A minibinder on the helical face of a bacterial HD domain

The target is an HD domain-containing protein from bacteria, a member of a family named for its conserved histidine and aspartate residues. The sequence considered here may be one domain of a longer protein.

Target sequence: MSSGLSQRFEDALTFTARLHATQTRKGTEIPYIAHLLAVASLVITHGGDQDEAIAGLFHDTIEDQGGRPTWEMIRAQFGERVAAIIDGCTDTDVQLKPPWRERKERYLHHLRAASPSVKLVAAAVCEV

The surface that the binder covers is built from helices and has two characters. One part is greasy: target Leu42, Leu108, Leu111, Leu120, Ala122, Ala123 and Cys126 offer carbon-rich contacts. Around it lies a strongly basic rim of Arg101, Lys104, Arg112 and Lys119, with Trp100 at one edge and the acidic Glu127 at another.

The binder is a minibinder of 68 residues.

Starting sequence: QKYMAYRREIGLEVMAVIMVGARSAREDGGENMEEQRQLVKEIAVEAAREQGVSVALTERVTDLVFNQ

The predicted pose of the binder on its target:
């Protein structure tokens, strides 16, 4: 079997391509979609399922594109699991601004308690 | 893709702590980098001990990722 991916993955590719159509990687002219495709590829290569790969394509939604309203659209179209993974990859403590050590400790321990799917996607995002 | 292969030896949780911690430190623009490395190493080792995986390998992978 060559694929565990379906129409949902194709729809996610189209959605994220449109969402990030004019965005580039910080400090470059490289279309942002290159990063998102690399994340999804890495997730799949390391045994991620379709929802995890889709979440990789959408991992920046809350922080960079559309915020919570866009996240709600993604939840409605791609399901609760995808939305939960995206939410788990978001560092909300950054906005509360405690001292850096306390903030990093809280963030990393929150990550340790997160689902395996969140851990996989977050690690893939950070390598790419 | 280079570092994610260590997932098989140190486990997903340890790997995630290292990767996320190193990226978060770089996003601070290099501020407190050595302190952040030691914090990430400490938390990653804590996870490694709980998961029964090599502390020594965990420390080496942390340094590899921070040194890139």
């Amino acid at each position: 079997m060559s694929s565990g991916l379906s129409q949902r993955f194709e729809d996610a590719l189209t959605f994220t391509a449109r969402l990030h159509a004019t965005q580039t990687r910080k400090g470059t002219e490289i279309p942002y979609i290159a990063h998102l495709l690399a994340v999804a590829s890495l997730v799949i290569t390391h045994g991620g399922d379709q929802d995890e790969a889709i979440a990789g394509l959408f991992h920046d939604t809350i922080e960079d594109q559309g915020g919570r309203p866009t996240w709600e659209m993604i939840r409605a179209q791609f399901g609760e699991r995808v939305a939960a993974i995206i939410d788990g990859c978001t560092d909300t403590d950054v906005q509360l601004k405690p001292p850096w050590r306390e903030r990093k400790e809280r963030y990393l321990h929150h990550l340790r308690a997160a689902s395996p799917s969140v851990k996989l996607v977050a690690a893939a995002v950070c390598e790419v | 893709q280079k570092y994610m292969a260590y997932r098989r030896e140190i486990g997903l949780e340890v790997m995630a702590v290292i990767m996320v911690g190193a990226r978060s430190a770089r996003e601070d623009g290099g501020e407190n980098m050595e302190e952040q490395r030691q914090l990430v190493k400490e938390i990653a080792v804590e996870a490694a001990r709980e998961q029964g995986v090599s502390v020594a390998l965990t420390e080496r992978v942390t340094d590899l990722v921070f040194n890139q």

In the starting model, helix 2 of the binder lies across the greasy part, with Val20 among Tyr107, Leu108, Leu111, Ala122 and Cys126 of the target. Binder Glu13, Asp28, Glu42, Glu46 and Glu50 face the basic rim, and the first turn of helix 1 meets target Glu127. Structures and outcomes alike are computed, not measured: the effect of each change is inferred from how a predictive model rates the interface. Each candidate alters the template, meaning the best design so far.

Candidate 1. Glu13Ile/Glu35Gln, binder against the target: a large predicted regression from the template, which stays as it was. In helix 2, Glu13 forms salt bridges with target Arg112 and Lys119; Ile13 keeps only a contact with Lys119. In helix 3, Gln35 still rests against Trp100, as Glu35 does. Losing a negative charge between two basic residues is a likely reason, though the two changes are not separated.

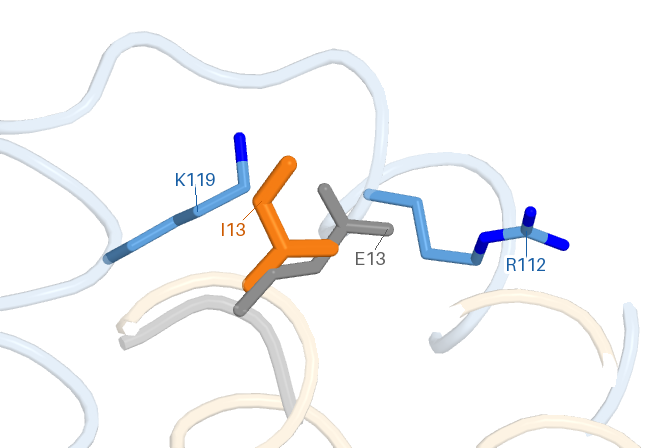
Close-up of Glu13Ile, with the old side chain in gray, the new one in orange and target residues Arg112 and Lys119 in blue. Only one of the repeated predictions is pictured each time, with dashes for its possible hydrogen bonds; the text counts only contacts that most of the models share.

Candidate 2. Under Asp28Tyr, predicted affinity for the target goes up, and the change is carried into the template. Asp28, near the end of helix 2, forms a salt bridge with target Lys104. Tyr28 gives that up and makes only a light contact with Trp100, while binder Leu39 now touches Lys104. The gain may reflect an aromatic side chain suiting the neighborhood of Trp100, but the contacts explain it only in part.

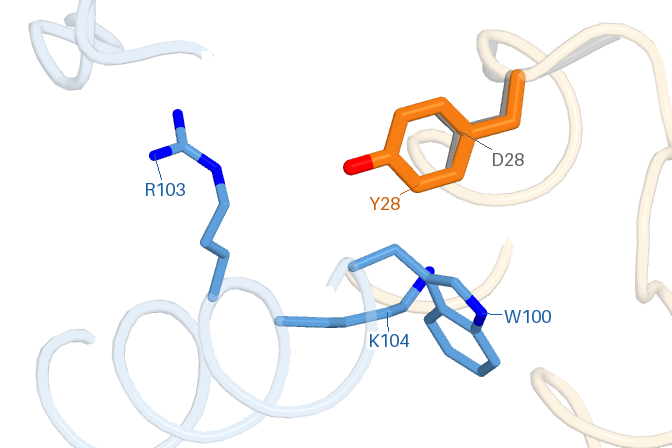
Close-up of Asp28Tyr with target residues Trp100, Arg103 and Lys104.

Candidate 3. For this binder, Val40Thr is predicted to be binding-neutral, and the template is kept. Residue 40, in helix 3, lies at the margin, where valine and threonine alike only graze target Lys104 and Leu108. The two side chains are similar in size, so swapping a methyl group for a hydroxyl probably matters little here.

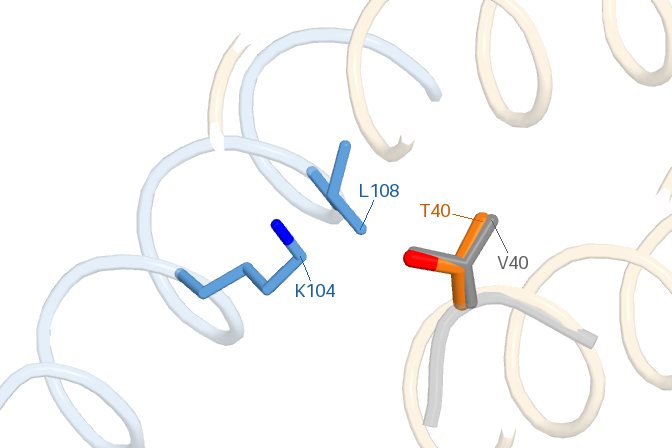
Close-up of Val40Thr with target residues Lys104 and Leu108.

Candidate 4. If Leu12Tyr is made, binding to the target is likely to be poorer, and the template stands. Leu12, early in helix 2, nestles against target Pro116, Lys119 and Leu120. Tyr12 keeps only Leu120 from that group, although its side chain gains a hydrogen bond to the backbone of His46. The larger, more polar side chain appears to fit this greasy spot less well than leucine.

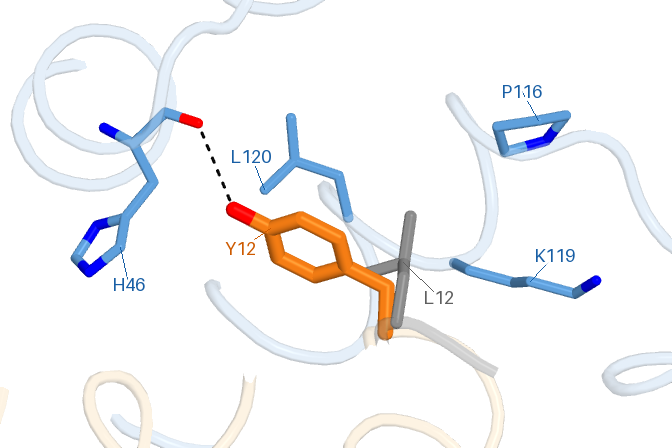
Close-up of Leu12Tyr with target residues His46, Pro116, Lys119 and Leu120.

Candidate 5. Binding with Glu13Asp/Val20Tyr/Ser24Ala/Glu50Asp worsens greatly in the prediction, and the template is unchanged. Asp13 keeps the salt bridge with target Lys119 but loses Arg112. Tyr20 gains a hydrogen bond to Asp91 and loses contact with Ala122. Ala24 cannot make the side-chain hydrogen bond that Ser24 makes to Lys104. Asp50, in helix 3, still pairs with Arg112. The shorter acid at position 13 may reach less far, but the blame cannot be divided among four changes.

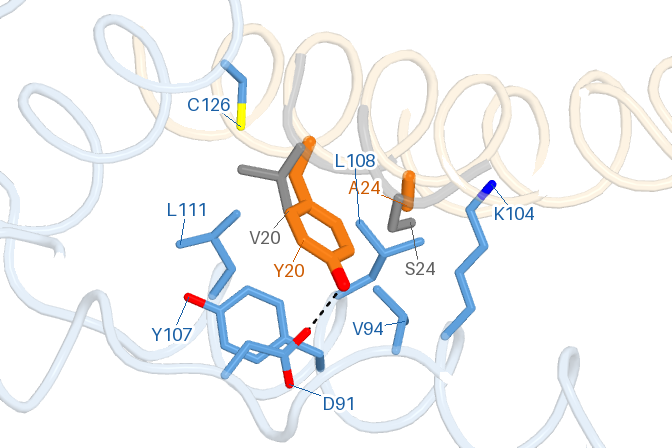
Close-up of Val20Tyr and Ser24Ala with target residues Asp91, Val94, Lys104, Tyr107, Leu108, Leu111 and Cys126.

Candidate 6. Tyr3Asn/Arg7Ser/Glu13Lys/Tyr28Gly, binder against the target: a large predicted regression, so the template remains. In helix 1, Asn3 keeps its backbone hydrogen bond to target Glu127 but loses side-chain packing there, and Ser7 loses the hydrogen bonds that Arg7 makes to His46. Gly28 has no ring to offer. Lys13 puts a positive charge beside Arg112 and Lys119, a plausible source of repulsion. The whole binder also shifts, so no single change can be held responsible.

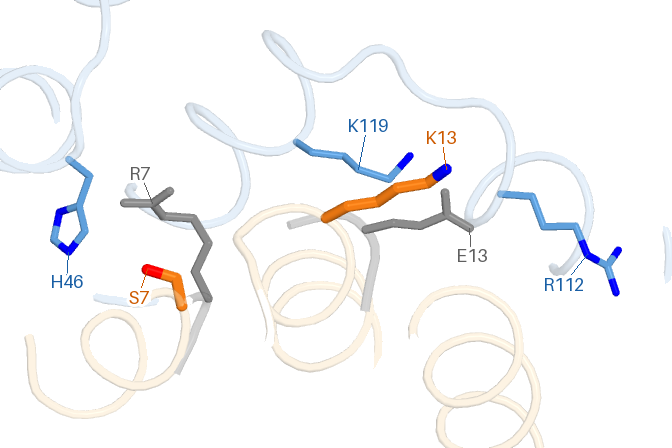
Close-up of Glu13Lys and Arg7Ser with target residues His46, Arg112 and Lys119.

Candidate 7. Under Leu12Arg/Val20Phe/Asn32Trp/Gln36Asp, predicted affinity for the target drops sharply, and the template is retained. In the template, Leu12 and Val20 cover greasy ground, while Asn32, in a loop, and Gln36, in helix 3, meet target Trp100; Gln36 also hydrogen-bonds to Lys104. The model does not settle on a trustworthy placement for this candidate, so its new contacts cannot be read, nor the four changes told apart.

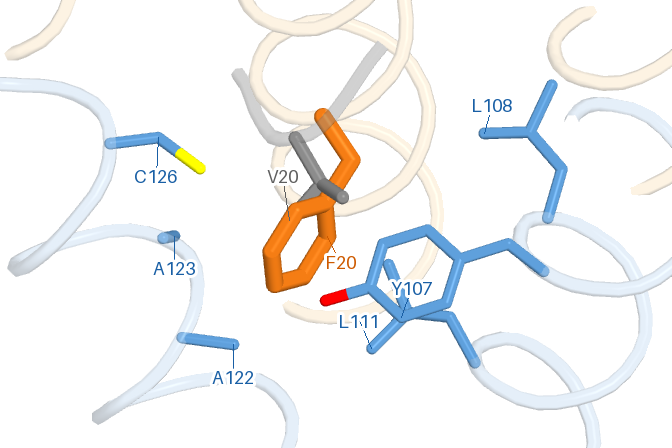
Close-up of Val20Phe with target residues Tyr107, Leu108, Leu111, Ala122, Ala123 and Cys126.

Candidate 8. For this binder, Glu9Leu/Met15Tyr/Val40Thr/Gln51Asn is predicted to help binding, and all four changes enter the template. Residues 9, in helix 1, and 51, in helix 3, have no steady target contact before or after. Thr40 still grazes Lys104 and Leu108. The visible difference is in helix 2, where Met15 touches nothing steadily but Tyr15 lies against target Ala123 and hydrogen-bonds to Glu127. That new contact may contribute, though the set was not taken apart.

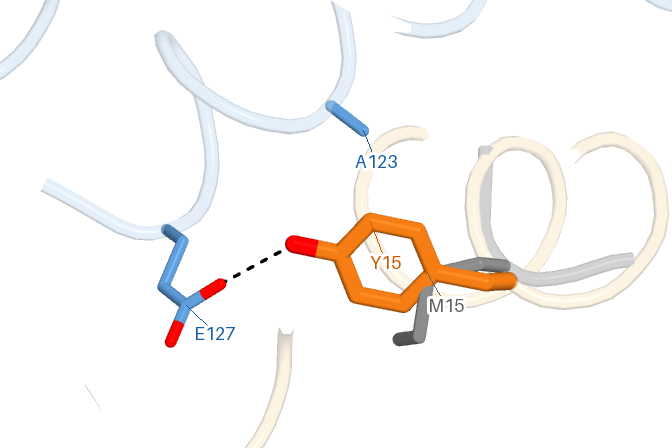
Close-up of Met15Tyr with target residues Ala123 and Glu127.

Candidate 9. If Glu13Asp/Tyr28Asp is made, binding to the target is likely to be poorer, and the template holds its place. Asp13 bridges to target Lys119 but no longer meets Arg112. Asp28 recovers a salt bridge with Lys104 and gives up the contact between Tyr28 and Trp100. The restored charge pair evidently does not make up for what the two changes lose together.

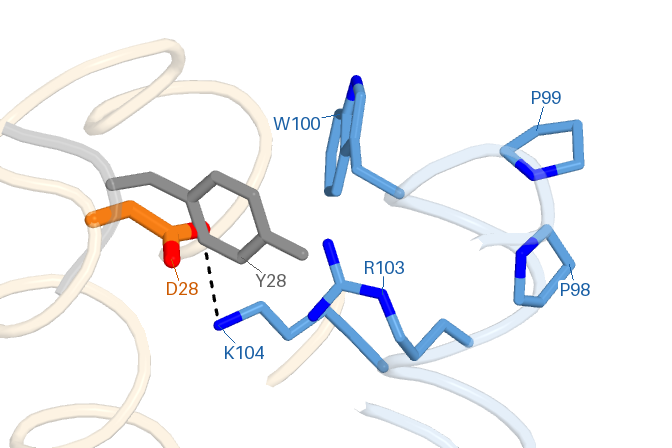
Close-up of Tyr28Asp with target residues Pro98, Pro99, Trp100, Arg103 and Lys104.

Candidate 10. Binding with Glu13Trp worsens greatly in the prediction, and the template is kept. This change stands alone, so position 13 can be judged directly. Trp13 touches target Arg112 and Lys119, as Glu13 does, and adds Leu111, yet it has no charge to pair with Arg112. Contact area seems a poor substitute for the acid here.

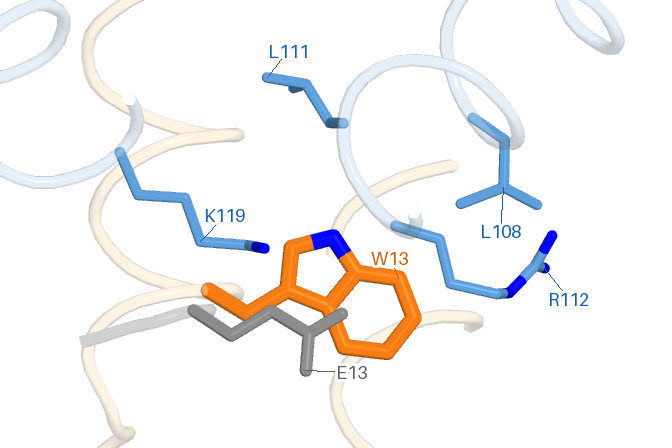
Close-up of Glu13Trp with target residues Leu108, Leu111, Arg112 and Lys119.

Candidate 11. Arg60Lys, binder against the target: no predicted change from the template, which is left as it was. Residue 60 lies in helix 4, away from the interface, and neither side chain has a steady target contact. Both are also positively charged, so little difference would be expected.

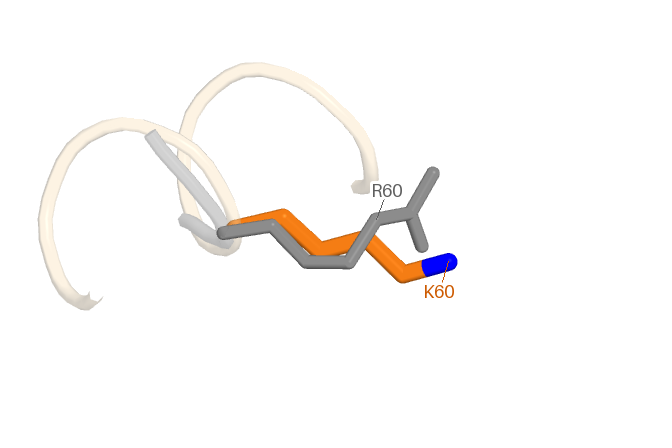
Close-up of Arg60Lys, where no target residue is close enough to be drawn.

Candidate 12. Under Tyr15Phe/Met33Tyr, predicted affinity for the target goes up, and both changes join the template. Phe15 stays against target Ala123 but loses the hydrogen bond that Tyr15 makes to Glu127, so that bond does not look essential. Residue 33, in helix 3, has no steady target contact in either form. Meanwhile Tyr28 moves from Trp100 to Val94. The contacts do not show which change brings the gain.

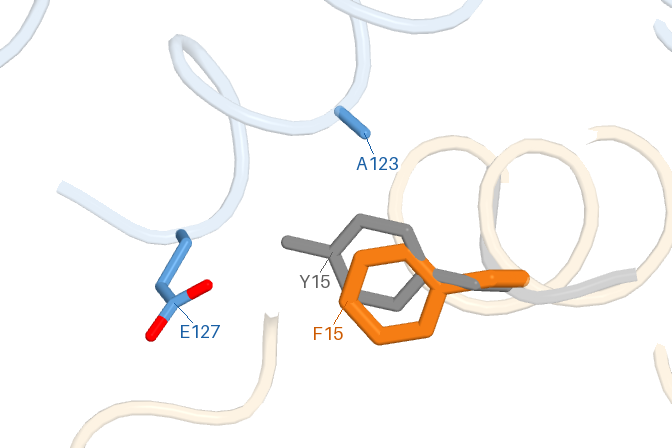
Close-up of Tyr15Phe with target residues Ala123 and Glu127.

Candidate 13. For this binder, Ser24Glu is predicted to hinder binding severely, and the template stays. Ser24, in helix 2, only brushes target Val94 and Lys104. Glu24 gains a salt bridge with Lys104 and contact with Tyr107, but its negative charge also comes close to that of Asp91. This repulsion is a likely cost, and Tyr28 loses its contacts with Val94 and Gln95 as well.

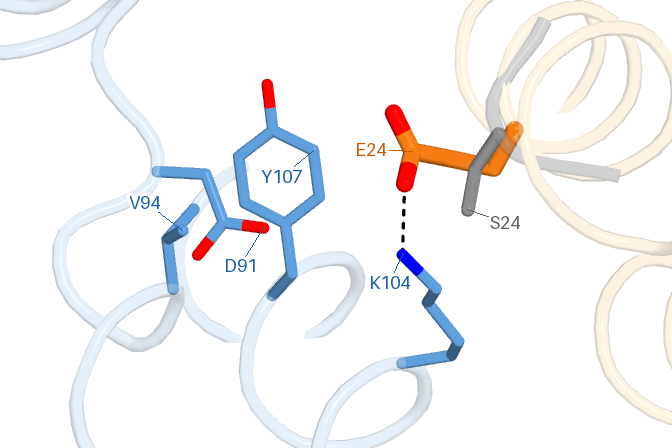
Close-up of Ser24Glu with target residues Asp91, Val94, Lys104 and Tyr107.

Candidate 14. If Tyr28Phe is made, binding to the target is likely to be comparable, and the template keeps its tyrosine. Both side chains lie against target Val94, Gln95 and Leu96. Since only the hydroxyl is removed, the aromatic ring probably does most of the work at this position.

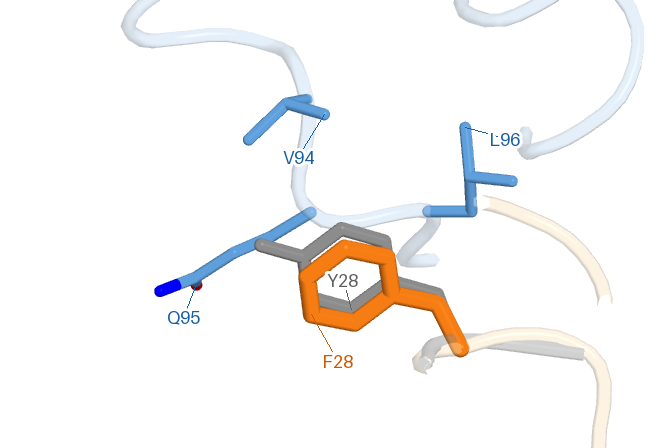
Close-up of Tyr28Phe with target residues Val94, Gln95 and Leu96.

Candidate 15. Binding with Glu13Gln worsens in the prediction, and the template is not replaced. Glutamine is nearly the same size as glutamate but neutral. It hydrogen-bonds to target Lys119 and still touches it, while both the contact and the salt bridge with Arg112 disappear. With size almost constant, the missing charge is the likeliest reason.

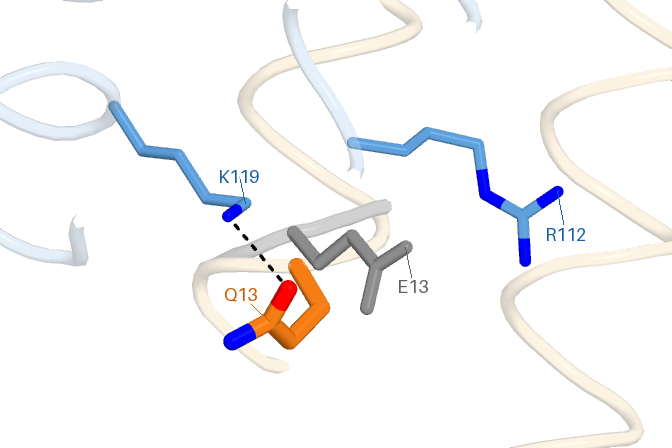
Close-up of Glu13Gln with target residues Arg112 and Lys119.

Candidate 16. Glu13Phe, binder against the target: a large predicted regression from the template, which is retained. The model gives no reliable placement, so the contacts of Phe13 cannot be described. What can be said is that a neutral, greasy ring takes the place of an acid that pairs with target Arg112.

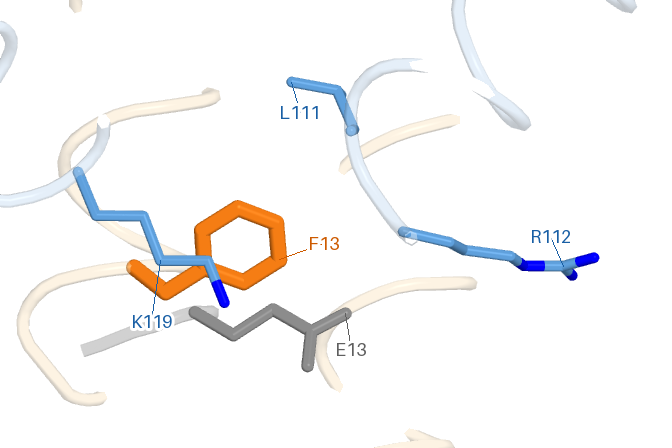
Close-up of Glu13Phe with target residues Leu111, Arg112 and Lys119.

Candidate 17. Under Ala16Val, predicted affinity for the target goes up, and the change is carried into the template. Ala16, in helix 2, touches only target Lys119; Val16 also reaches Ala122 and Ala123. The slightly larger greasy side chain probably covers more of this surface. Elsewhere, Glu35 gains a salt bridge with Arg101, while Glu46 loses its hydrogen bond to His109.

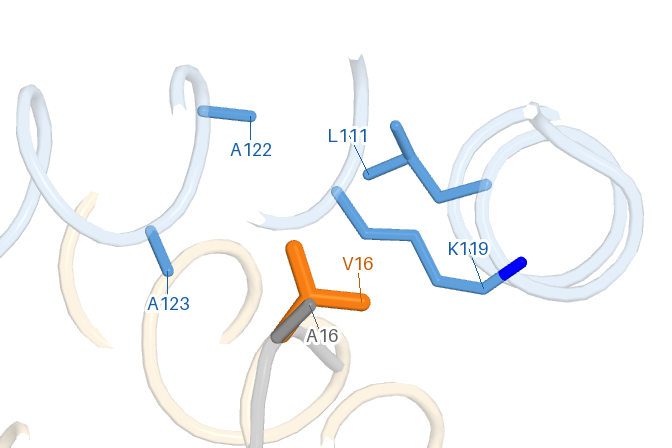
Close-up of Ala16Val with target residues Leu111, Lys119, Ala122 and Ala123.

The last candidate is the best design overall, and its predicted interface is far better than that of the start. It carries Glu9Leu, Met15Phe, Ala16Val, Asp28Tyr, Met33Tyr, Val40Thr and Gln51Asn.

Final sequence: QKYMAYRRLIGLEVFVVIMVGARSAREYGGENYEEQRQLTKEIAVEAARENGVSVALTERVTDLVFNQ

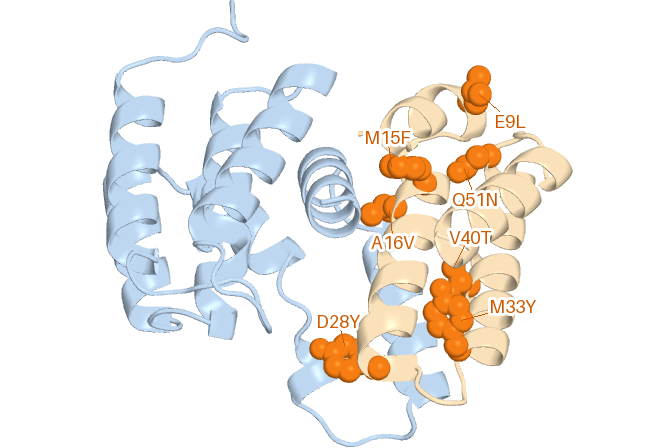
The whole final complex, with the target in pale blue, the binder in pale orange and the side chains that differ from the start as orange spheres.

What this target wants from a binder, as far as the predictions go, is a greasy helix with acids placed to meet its basic rim. The clearest position is binder 13, which faces target Arg112 and Lys119. Glutamate is favored there: glutamine, tryptophan and phenylalanine all fare worse when tried alone, and aspartate, lysine and isoleucine appear only in poorer combinations. Position 28 favors an aromatic ring near Val94 and Trp100, with or without a hydroxyl, over an acid aimed at Lys104.

Along the greasy part, position 16 favors valine over alanine, and position 12 favors leucine over tyrosine. Valine at position 20 remains the safer choice, although its replacements were tried only alongside other changes. An aromatic residue at position 15 goes with better designs, with the same reservation. Position 24 favors a small serine; glutamate there is best avoided near Asp91, while the case against alanine is less certain.

Binder Met4, Glu42 and Ile43 also carry contacts in the final model, but they were never varied, so their importance is untested. The broader lesson is that a new contact or salt bridge does not guarantee a better prediction: what it displaces, and which charges lie nearby, count too.